The target is a bacterial biotin carboxylase, or possibly one domain of it. The binder, a nanobody, is modelled against a site of strands and adjoining loops, where small hydrophobic side chains lie among polar and charged ones.

Target sequence: MTRLEFVYQGERFELQAVPEGSGWRVVLPDGSVYVVSHVELRDDGSLRLRTPVGTWQLFFHISGDELALSYRGRVYRFRRSVGRHGGTTHSTAQGMLTAPMPGLIRKVLVQVGERVEAGQPLLVLEAMKTEQTLRAPYAGVVQAVHCHEGEIVQEGVLLVEVAEVVQ

Starting nanobody: QVQLVESGGGLVQAGGSLRLSCAASGSIFEITFMGWYRQAPGKQRELVAAITSDGSINYGDFVKGRFTISRGNAKNTVYLQMNSLSVEDTAVYYCAAIERDFLGRLYEYWGQGTQVTVSS

This is the structural model for those sequences.
Amino acid sequence: MTRLEFVYQGERFELQAVPEGSGWRVVLPDGSVYVVSHVELRDDGSLRLRTPVGTWQLFFHISGDELALSYRGRVYRFRRSVGRHGGTTHSTAQGMLTAPMPGLIRKVLVQVGERVEAGQPLLVLEAMKTEQTLRAPYAGVVQAVHCHEGEIVQEGVLLVEVAEVVQ
Amino acid sequence: QVQLVESGGGLVQAGGSLRLSCAASGSIFEITFMGWYRQAPGKQRELVAAITSDGSINYGDFVKGRFTISRGNAKNTVYLQMNSLSVEDTAVYYCAAIERDFLGRLYEYWGQGTQVTVSS
């Protein structure tokens, strides 16, 4: 079960996506249920969905925490909510920790496969004679470490990925 | 959506060997990580071995060359060969996997665990 939260036209929405067969069952806050039995991402950037009411074709673009959908000449803009960990100026795609500024990687405190807790230090970045500790946004397993000690990194470089627990 | 099934646990004498297997099934977009963890009573769950989709392998420090993780020919299957077992290896062994969904999000899944008991 996956809970998604986003903002559309100033309103906050929470929906639940439950895997079902080769597709998804999506539940909205008003209790409405939508079944998506088939999802195809095409090379031209279009997305094709199969639902009980027919096949839908739309275009989409994801930039950070923003999602834009284009369908039959109308554009719908959504912002994904990241309030659970609340910390990033960029809504990092879940568990992707990026460098907040240029700096030197002083320490790497975790390895791939290590289980971490929310707030656990993952690495130390030195910038402008200060040290900044990058911390896990939630408890989970480290999927990847994309840096090494002694490396100089630029702002926005992906450093660590942490998977989220699915219950 | 993703289901992990472990097998191969049991009772073994110290110095012996066991081979654990784990298969992931269900509605899967992309498995990017599979691994083994263990938990002895009163202890925290700890990494034993992991393999990522690019073929990189990581072992827990206590393994010291005694265990080997490998992929099976069957899709989304991993094995853990455990050699030179000692009483300290007694624990419940769990399979874990990480799925990357179509939005690039990473989700971890866990099996129910299989008991490994090493007698002296």
């Amino acid at each position: 079960m996956t809970r998604l939260e986003f903002v559309y036209q100033g309103e906050r929405f929470e929906l639940q996506a439950v895997p079902e067969g080769s597709g998804w069952r999506v539940v909205l806050p008003d209790g409405s249920v939508y079944v998506v039995s088939h999802v195809e991402l095409r090379d031209d950037g279009s997305l094709r969905l199969r639902t009980p009411v027919g096949t839908w074709q739309l275009f989409f673009h994801i930039s950070g925490d923003e999602l834009a959908l284009s369908y039959r000449g109308r554009v719908y803009r959504f912002r994904r909510s990241v309030g659970r960990h609340g910390g990033t100026t960029h809504s990092t795609a879940q568990g992707m920790l990026t460098a907040p500024m240029p700096g030197l990687i002083r320490k790497v405190l975790v390895q791939v496969g290590e289980r971490v807790e929310a707030g656990q230090p993952l690495l130390v970045l030195e910038a402008m004679k200060t040290e900044q500790t990058l911390r896990a946004p939630y408890a989970g397993v480290v999927q990847a470490v994309h840096c090494h000690e002694g490396e100089i990194v630029q702002e926005g470089v992906l450093l660590v990925e942490v998977a989220e627990v699915v219950q | 959506q993703v289901q992990l099934v472990e097998s191969g646990g049991g009772l073994v004498q110290a110095g012996g060997s066991l081979r654990l297997s784990c298969a992931a099934s269900g509605s899967i977009f992309e498995i990017t990580f599979m691994g083994w963890y263990r938990q002895a009573p009163g202890k925290q769950r700890e990494l034993v071995a992991a393999i990522t989709s690019d073929g990189s392998i990581n072992y827990g420090d206590f393994v010291k060359g005694r265990f080997t993780i490998s992929r099976g020919n069957a899709k989304n299957t991993v094995y853990l060969q455990m050699n030179s077992l000692s009483v300290e290896d007694t624990a419940v062994y769990y399979c874990a996997a990480i799925e990357r969904d179509f939005l690039g999000r990473l989700y971890e899944y866990w099996g129910q665990g299989t008991q490994v008991t090493v007698s002296s």

Numbering is sequential along each chain and follows no antibody scheme. Every structure and outcome here reflects a prediction model's view of the interface, not a laboratory measurement. Each mutant is made from, and compared with, the best design so far, called the reference.

For L106F with Y107R, both in CDR3, the model expects binding to fall. In the reference, Leu106 rests against target Gln143, Glu161 and Ala163 and pairs its backbone with Glu164, while binder Tyr107 covers target Val166. The mutant has no reliable pose, and neither replacement can be blamed separately.

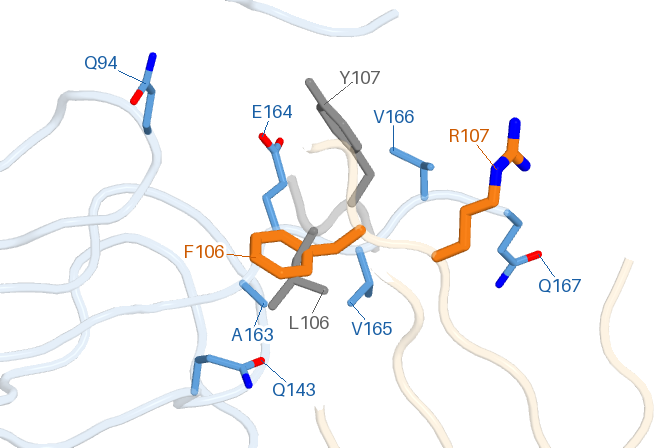
L106F and Y107R near target Gln143, Ala163 and Val166, with old side chains gray, new ones orange and target residues blue. In every panel, a dashed line is a polar contact in that particular model; the text follows the consensus of the predictions, so the two can differ.

The L103I, E108Q mutant is predicted to gain a great deal of affinity. CDR3 position 103 has no steady contact before or after. At 108, glutamine loses glutamate's hydrogen bond to the target Val141 backbone, keeps the packing on Val141 and Val165, and extends the backbone pairing from Glu164 to include Val166. The pose shifts, and binder Arg45 gains a backbone hydrogen bond to target Arg115. Removing a negative charge near target Glu164 plausibly helps, though neither replacement is isolated. Both enter the reference.

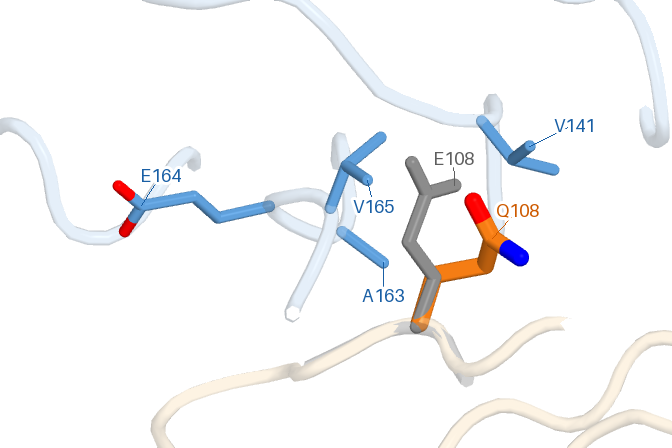
E108Q near target Val141, Glu164 and Val165, with the old binder laid onto the new pose.

In the F102D mutant, the binder's modelled hold on the target is much weaker. Neither residue makes steady contact from this CDR3 position, but the pose moves and binder Asn58 leaves target Val112. The contacts do not explain so large a loss.

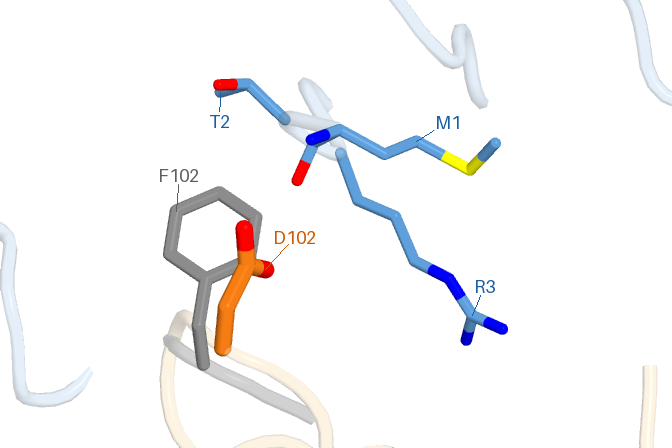
F102D near target Met1, Thr2 and Arg3, with the old binder laid onto the new pose.

The likely effect of L106V is that binding gets much weaker. Leucine reaches target Gln143, Glu161 and Ala163; with valine, the model cannot place the binder confidently. The shorter, beta-branched side chain may fill this patch less well, at least in this sequence background.

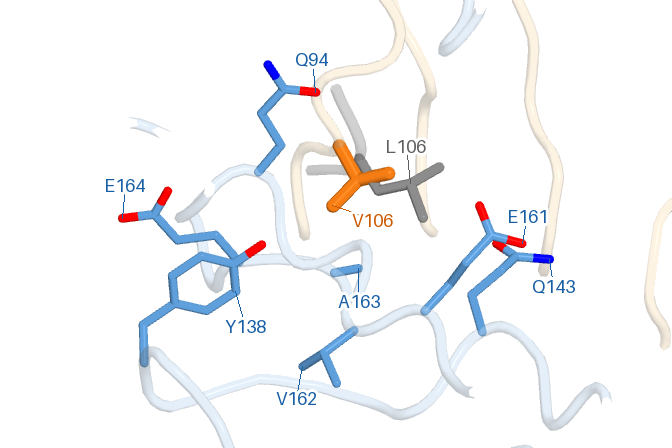
L106V overlaid on the reference pose, near target Gln143, Glu161 and Ala163.

Taken on its own, N58R appears in the prediction to strongly disfavor binding. Asn58 in CDR2 lies against target Val112, and the mutant finds no dependable pose. A long, charged arginine may be a poor neighbor for that small hydrophobic residue.

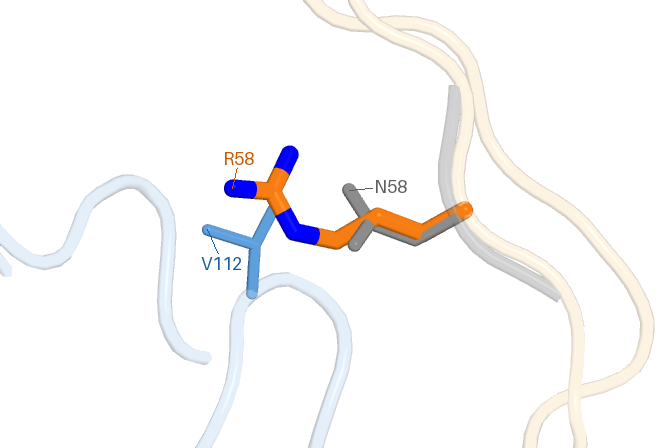
N58R overlaid on the reference pose, beside target Val112.

Once R100H is in the sequence, affinity is expected to be far lower. Arg100 in CDR3 forms a salt bridge with target Glu161. Histidine is shorter and mostly neutral, so it probably cannot keep that pairing, although the mutant's placement is too uncertain to tell.

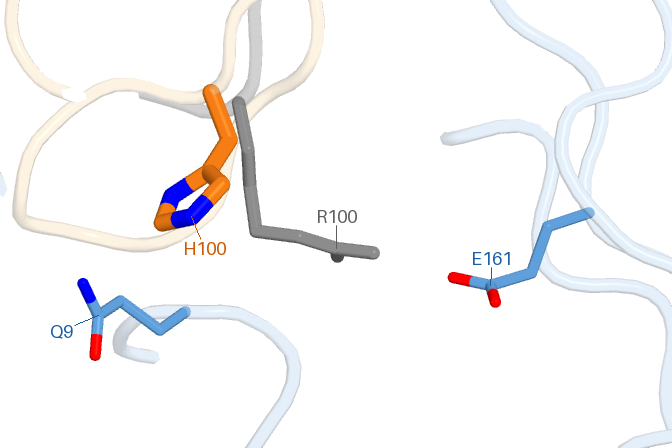
R100H overlaid on the reference pose, near target Gln9 and Glu161.

For I98Y, the model expects binding to fall sharply. Ile98 in CDR3 fits against target Val141, Gln143 and Ala163. No trustworthy pose emerges with tyrosine, whose ring may be too bulky for this space.

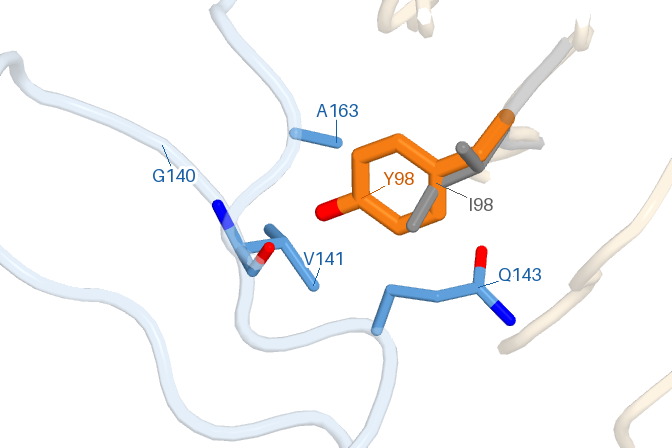
I98Y overlaid on the reference pose, near target Val141, Gln143 and Ala163.

The Q108A mutant gains predicted affinity. The pose shifts, yet alanine keeps glutamine's contacts: packing on target Val141 and Val165, and backbone hydrogen bonds with Glu164 and Val166. This suggests that a long polar side chain is unnecessary here and that a methyl group lets the backbones pair comfortably. The mutant becomes the reference.

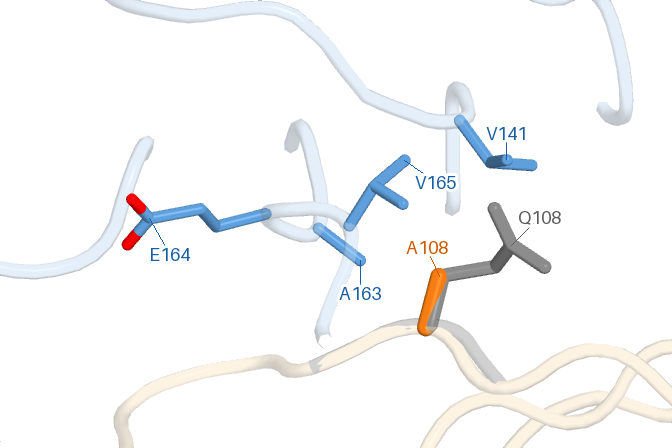
Q108A near target Val141, Glu164 and Val165, with the old binder laid onto the new pose.

With R100H and L106N together, the binder's computed hold is much weaker. The replacements remove the arginine that pairs with target Glu161 and put a polar amide where leucine meets Gln143, Glu161 and Ala163. No reliable pose results. R100H alone was already damaging in the previous reference, so asparagine's share is unknown.

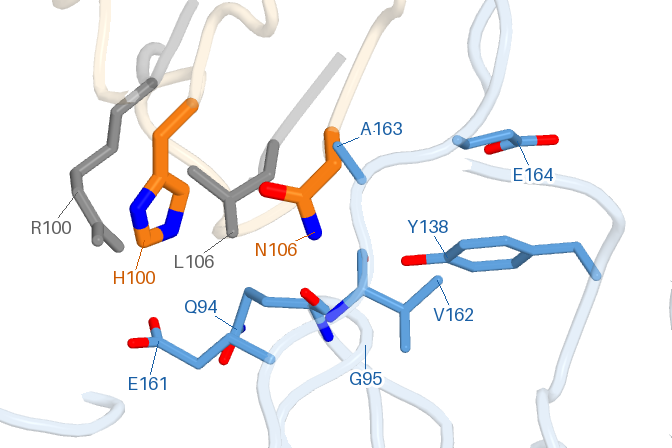
R100H and L106N overlaid on the reference pose, near target Glu161, Ala163 and Glu164.

The likely effect of F33Q with L106V is that predicted binding stays about the same. In CDR1, Phe33's packing on target Val112, Gly113 and Val141 gives way to glutamine hydrogen bonds with the backbone of Val142 and Gln143. Binder Val106 keeps leucine's contacts except target Glu161. Elsewhere, binder Phe102, Tyr107 and Trp110 gain contacts with target Phe6, Thr2 and Val141, respectively, while binder Thr32 loses its backbone bond to Gln143 and binder Tyr37 leaves Arg115. Valine's earlier penalty may be offset by Gln33, by Ala108 or by both. The reference stays.

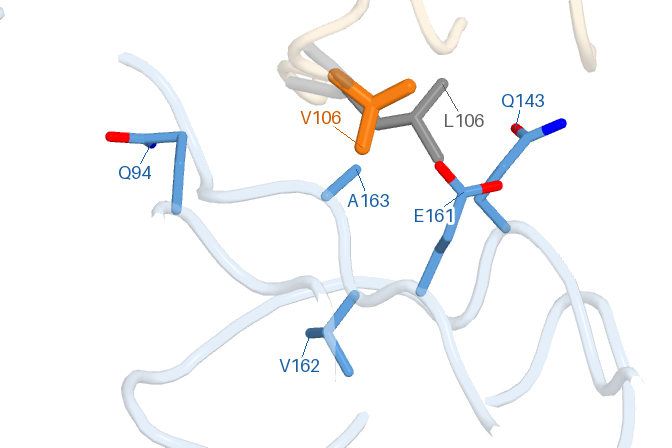
L106V near target Gln143, Glu161 and Ala163.

Taken on its own, I103G appears roughly binding-neutral in the model. In the current reference, Ile103 lies against target Leu4, Phe6 and Arg80, with a backbone hydrogen bond to Arg80. Glycine only grazes target Gly64 and Arg80, but the pose shifts and binder Phe102 reaches Phe6, which may compensate. Ile103 is retained.

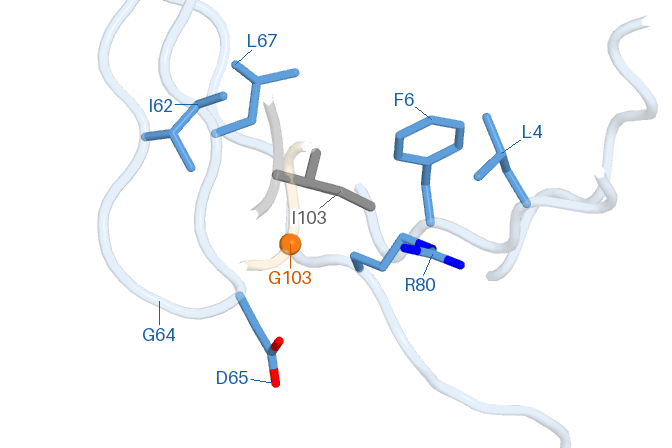
I103G near target Leu4, Phe6, Gly64 and Arg80.

Once I103L and R105P are in the sequence, predicted affinity is far lower. The pose changes, and Leu103 leaves the target patch of Leu4, Phe6 and Arg80. Both new residues merely brush target Gln94, against which binder Arg105 packs in the reference. Proline may distort CDR3, but its effect cannot be separated from leucine's.

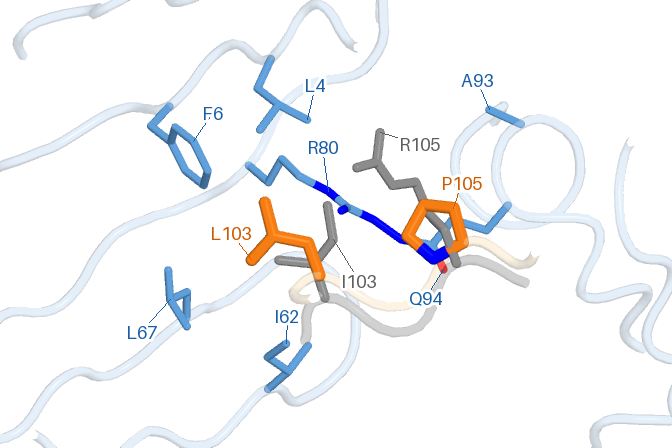
I103L and R105P near target Leu4, Phe6, Arg80 and Gln94.

For F33E, the model expects binding to drop steeply. Phenylalanine covers target Val112, Gly113 and Val141, whereas glutamate yields no convincing pose. Since neutral glutamine is tolerated alongside L106V, the likely problem is burying a charge among valines and backbone carbonyls.

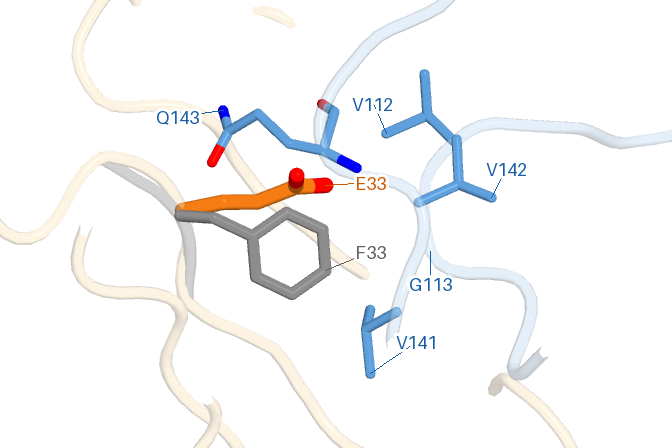
F33E overlaid on the reference pose, near target Val112, Gly113 and Val141.

The Y107F mutant roughly keeps its predicted affinity. Either ring rests on target Val166, so the hydroxyl seems dispensable. The reference keeps tyrosine.

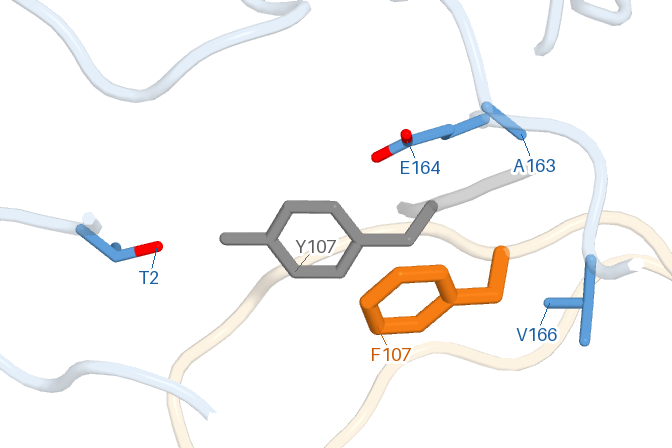
Y107F near target Thr2, Glu164 and Val166.

In the T32K, F33Y mutant, the modelled hold on the target is much weaker. Lys32 still touches target Gln143 but lacks threonine's hydrogen bonds to it. Binder Tyr33 keeps target Val112 and Gly113 but loses Val141. These CDR1 losses probably outweigh a new contact between binder Tyr107 and target Glu164, though neither replacement is tested alone.

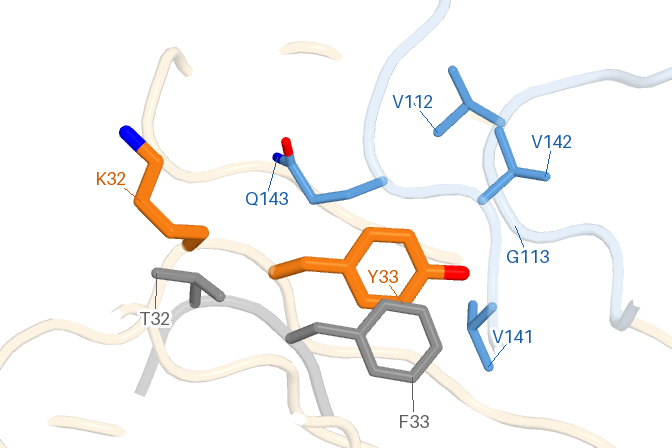
T32K and F33Y near target Val112, Gly113, Val141 and Gln143.

The expected effect of F33L is that binding gets stronger. Leucine trades the ring's contacts with target Val112, Gly113 and Val141 for packing against Gln143. Binder Leu47 and Phe102 gain target Gln111 and Phe6, respectively, while binder Tyr37 and Asn58 lose Arg115 and Val112. A smaller hydrophobic side chain may let the surrounding interface settle better. F33L is carried forward.

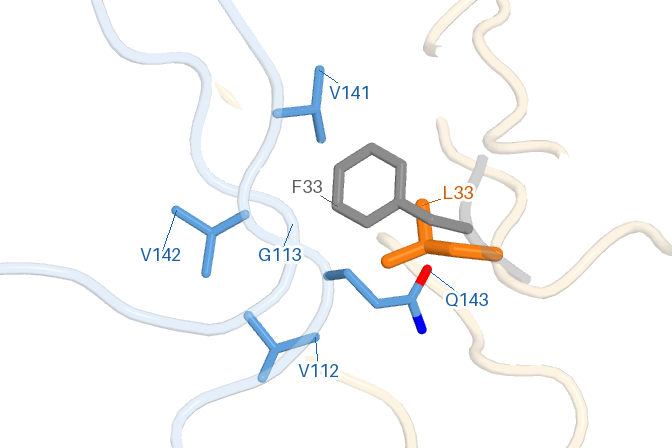
F33L near target Val112, Gly113, Val141 and Gln143.

The best design overall carries F33L, L103I and E108A. Its interface is modelled with confidence, and it is predicted to bind far better than the start.

Final nanobody: QVQLVESGGGLVQAGGSLRLSCAASGSIFEITLMGWYRQAPGKQRELVAAITSDGSINYGDFVKGRFTISRGNAKNTVYLQMNSLSVEDTAVYYCAAIERDFIGRLYAYWGQGTQVTVSS

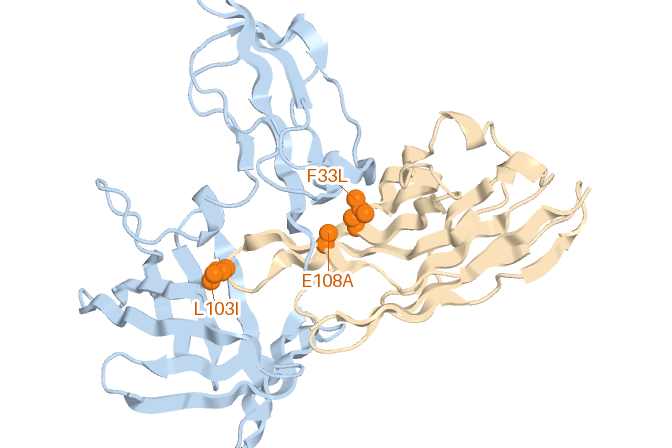
The whole final complex, with the target pale blue, the binder pale orange and side chains that differ from the start as orange spheres.

Against this target, the predictions favor a CDR3 whose backbone pairs with target Glu164 and Val166, with a small, uncharged residue at binder position 108. Around it they favor Ile98 and Leu106 on the patch around target Gln143 and Ala163, Arg100 opposite target Glu161, and an aromatic ring at 107 over target Val166. In CDR1 they favor Thr32 hydrogen bonding to target Gln143, with a medium-sized hydrophobic residue at 33. Binder position 103 is more forgiving, accepting glycine as well as isoleucine.

The predictions argue against acidic residues at binder positions 33, 102 and probably 108, tyrosine at 98, histidine at 100 and arginine at 58. Valine at 106 depends on context, and Lys32 and Pro105 warrant caution, though each appears only alongside another replacement.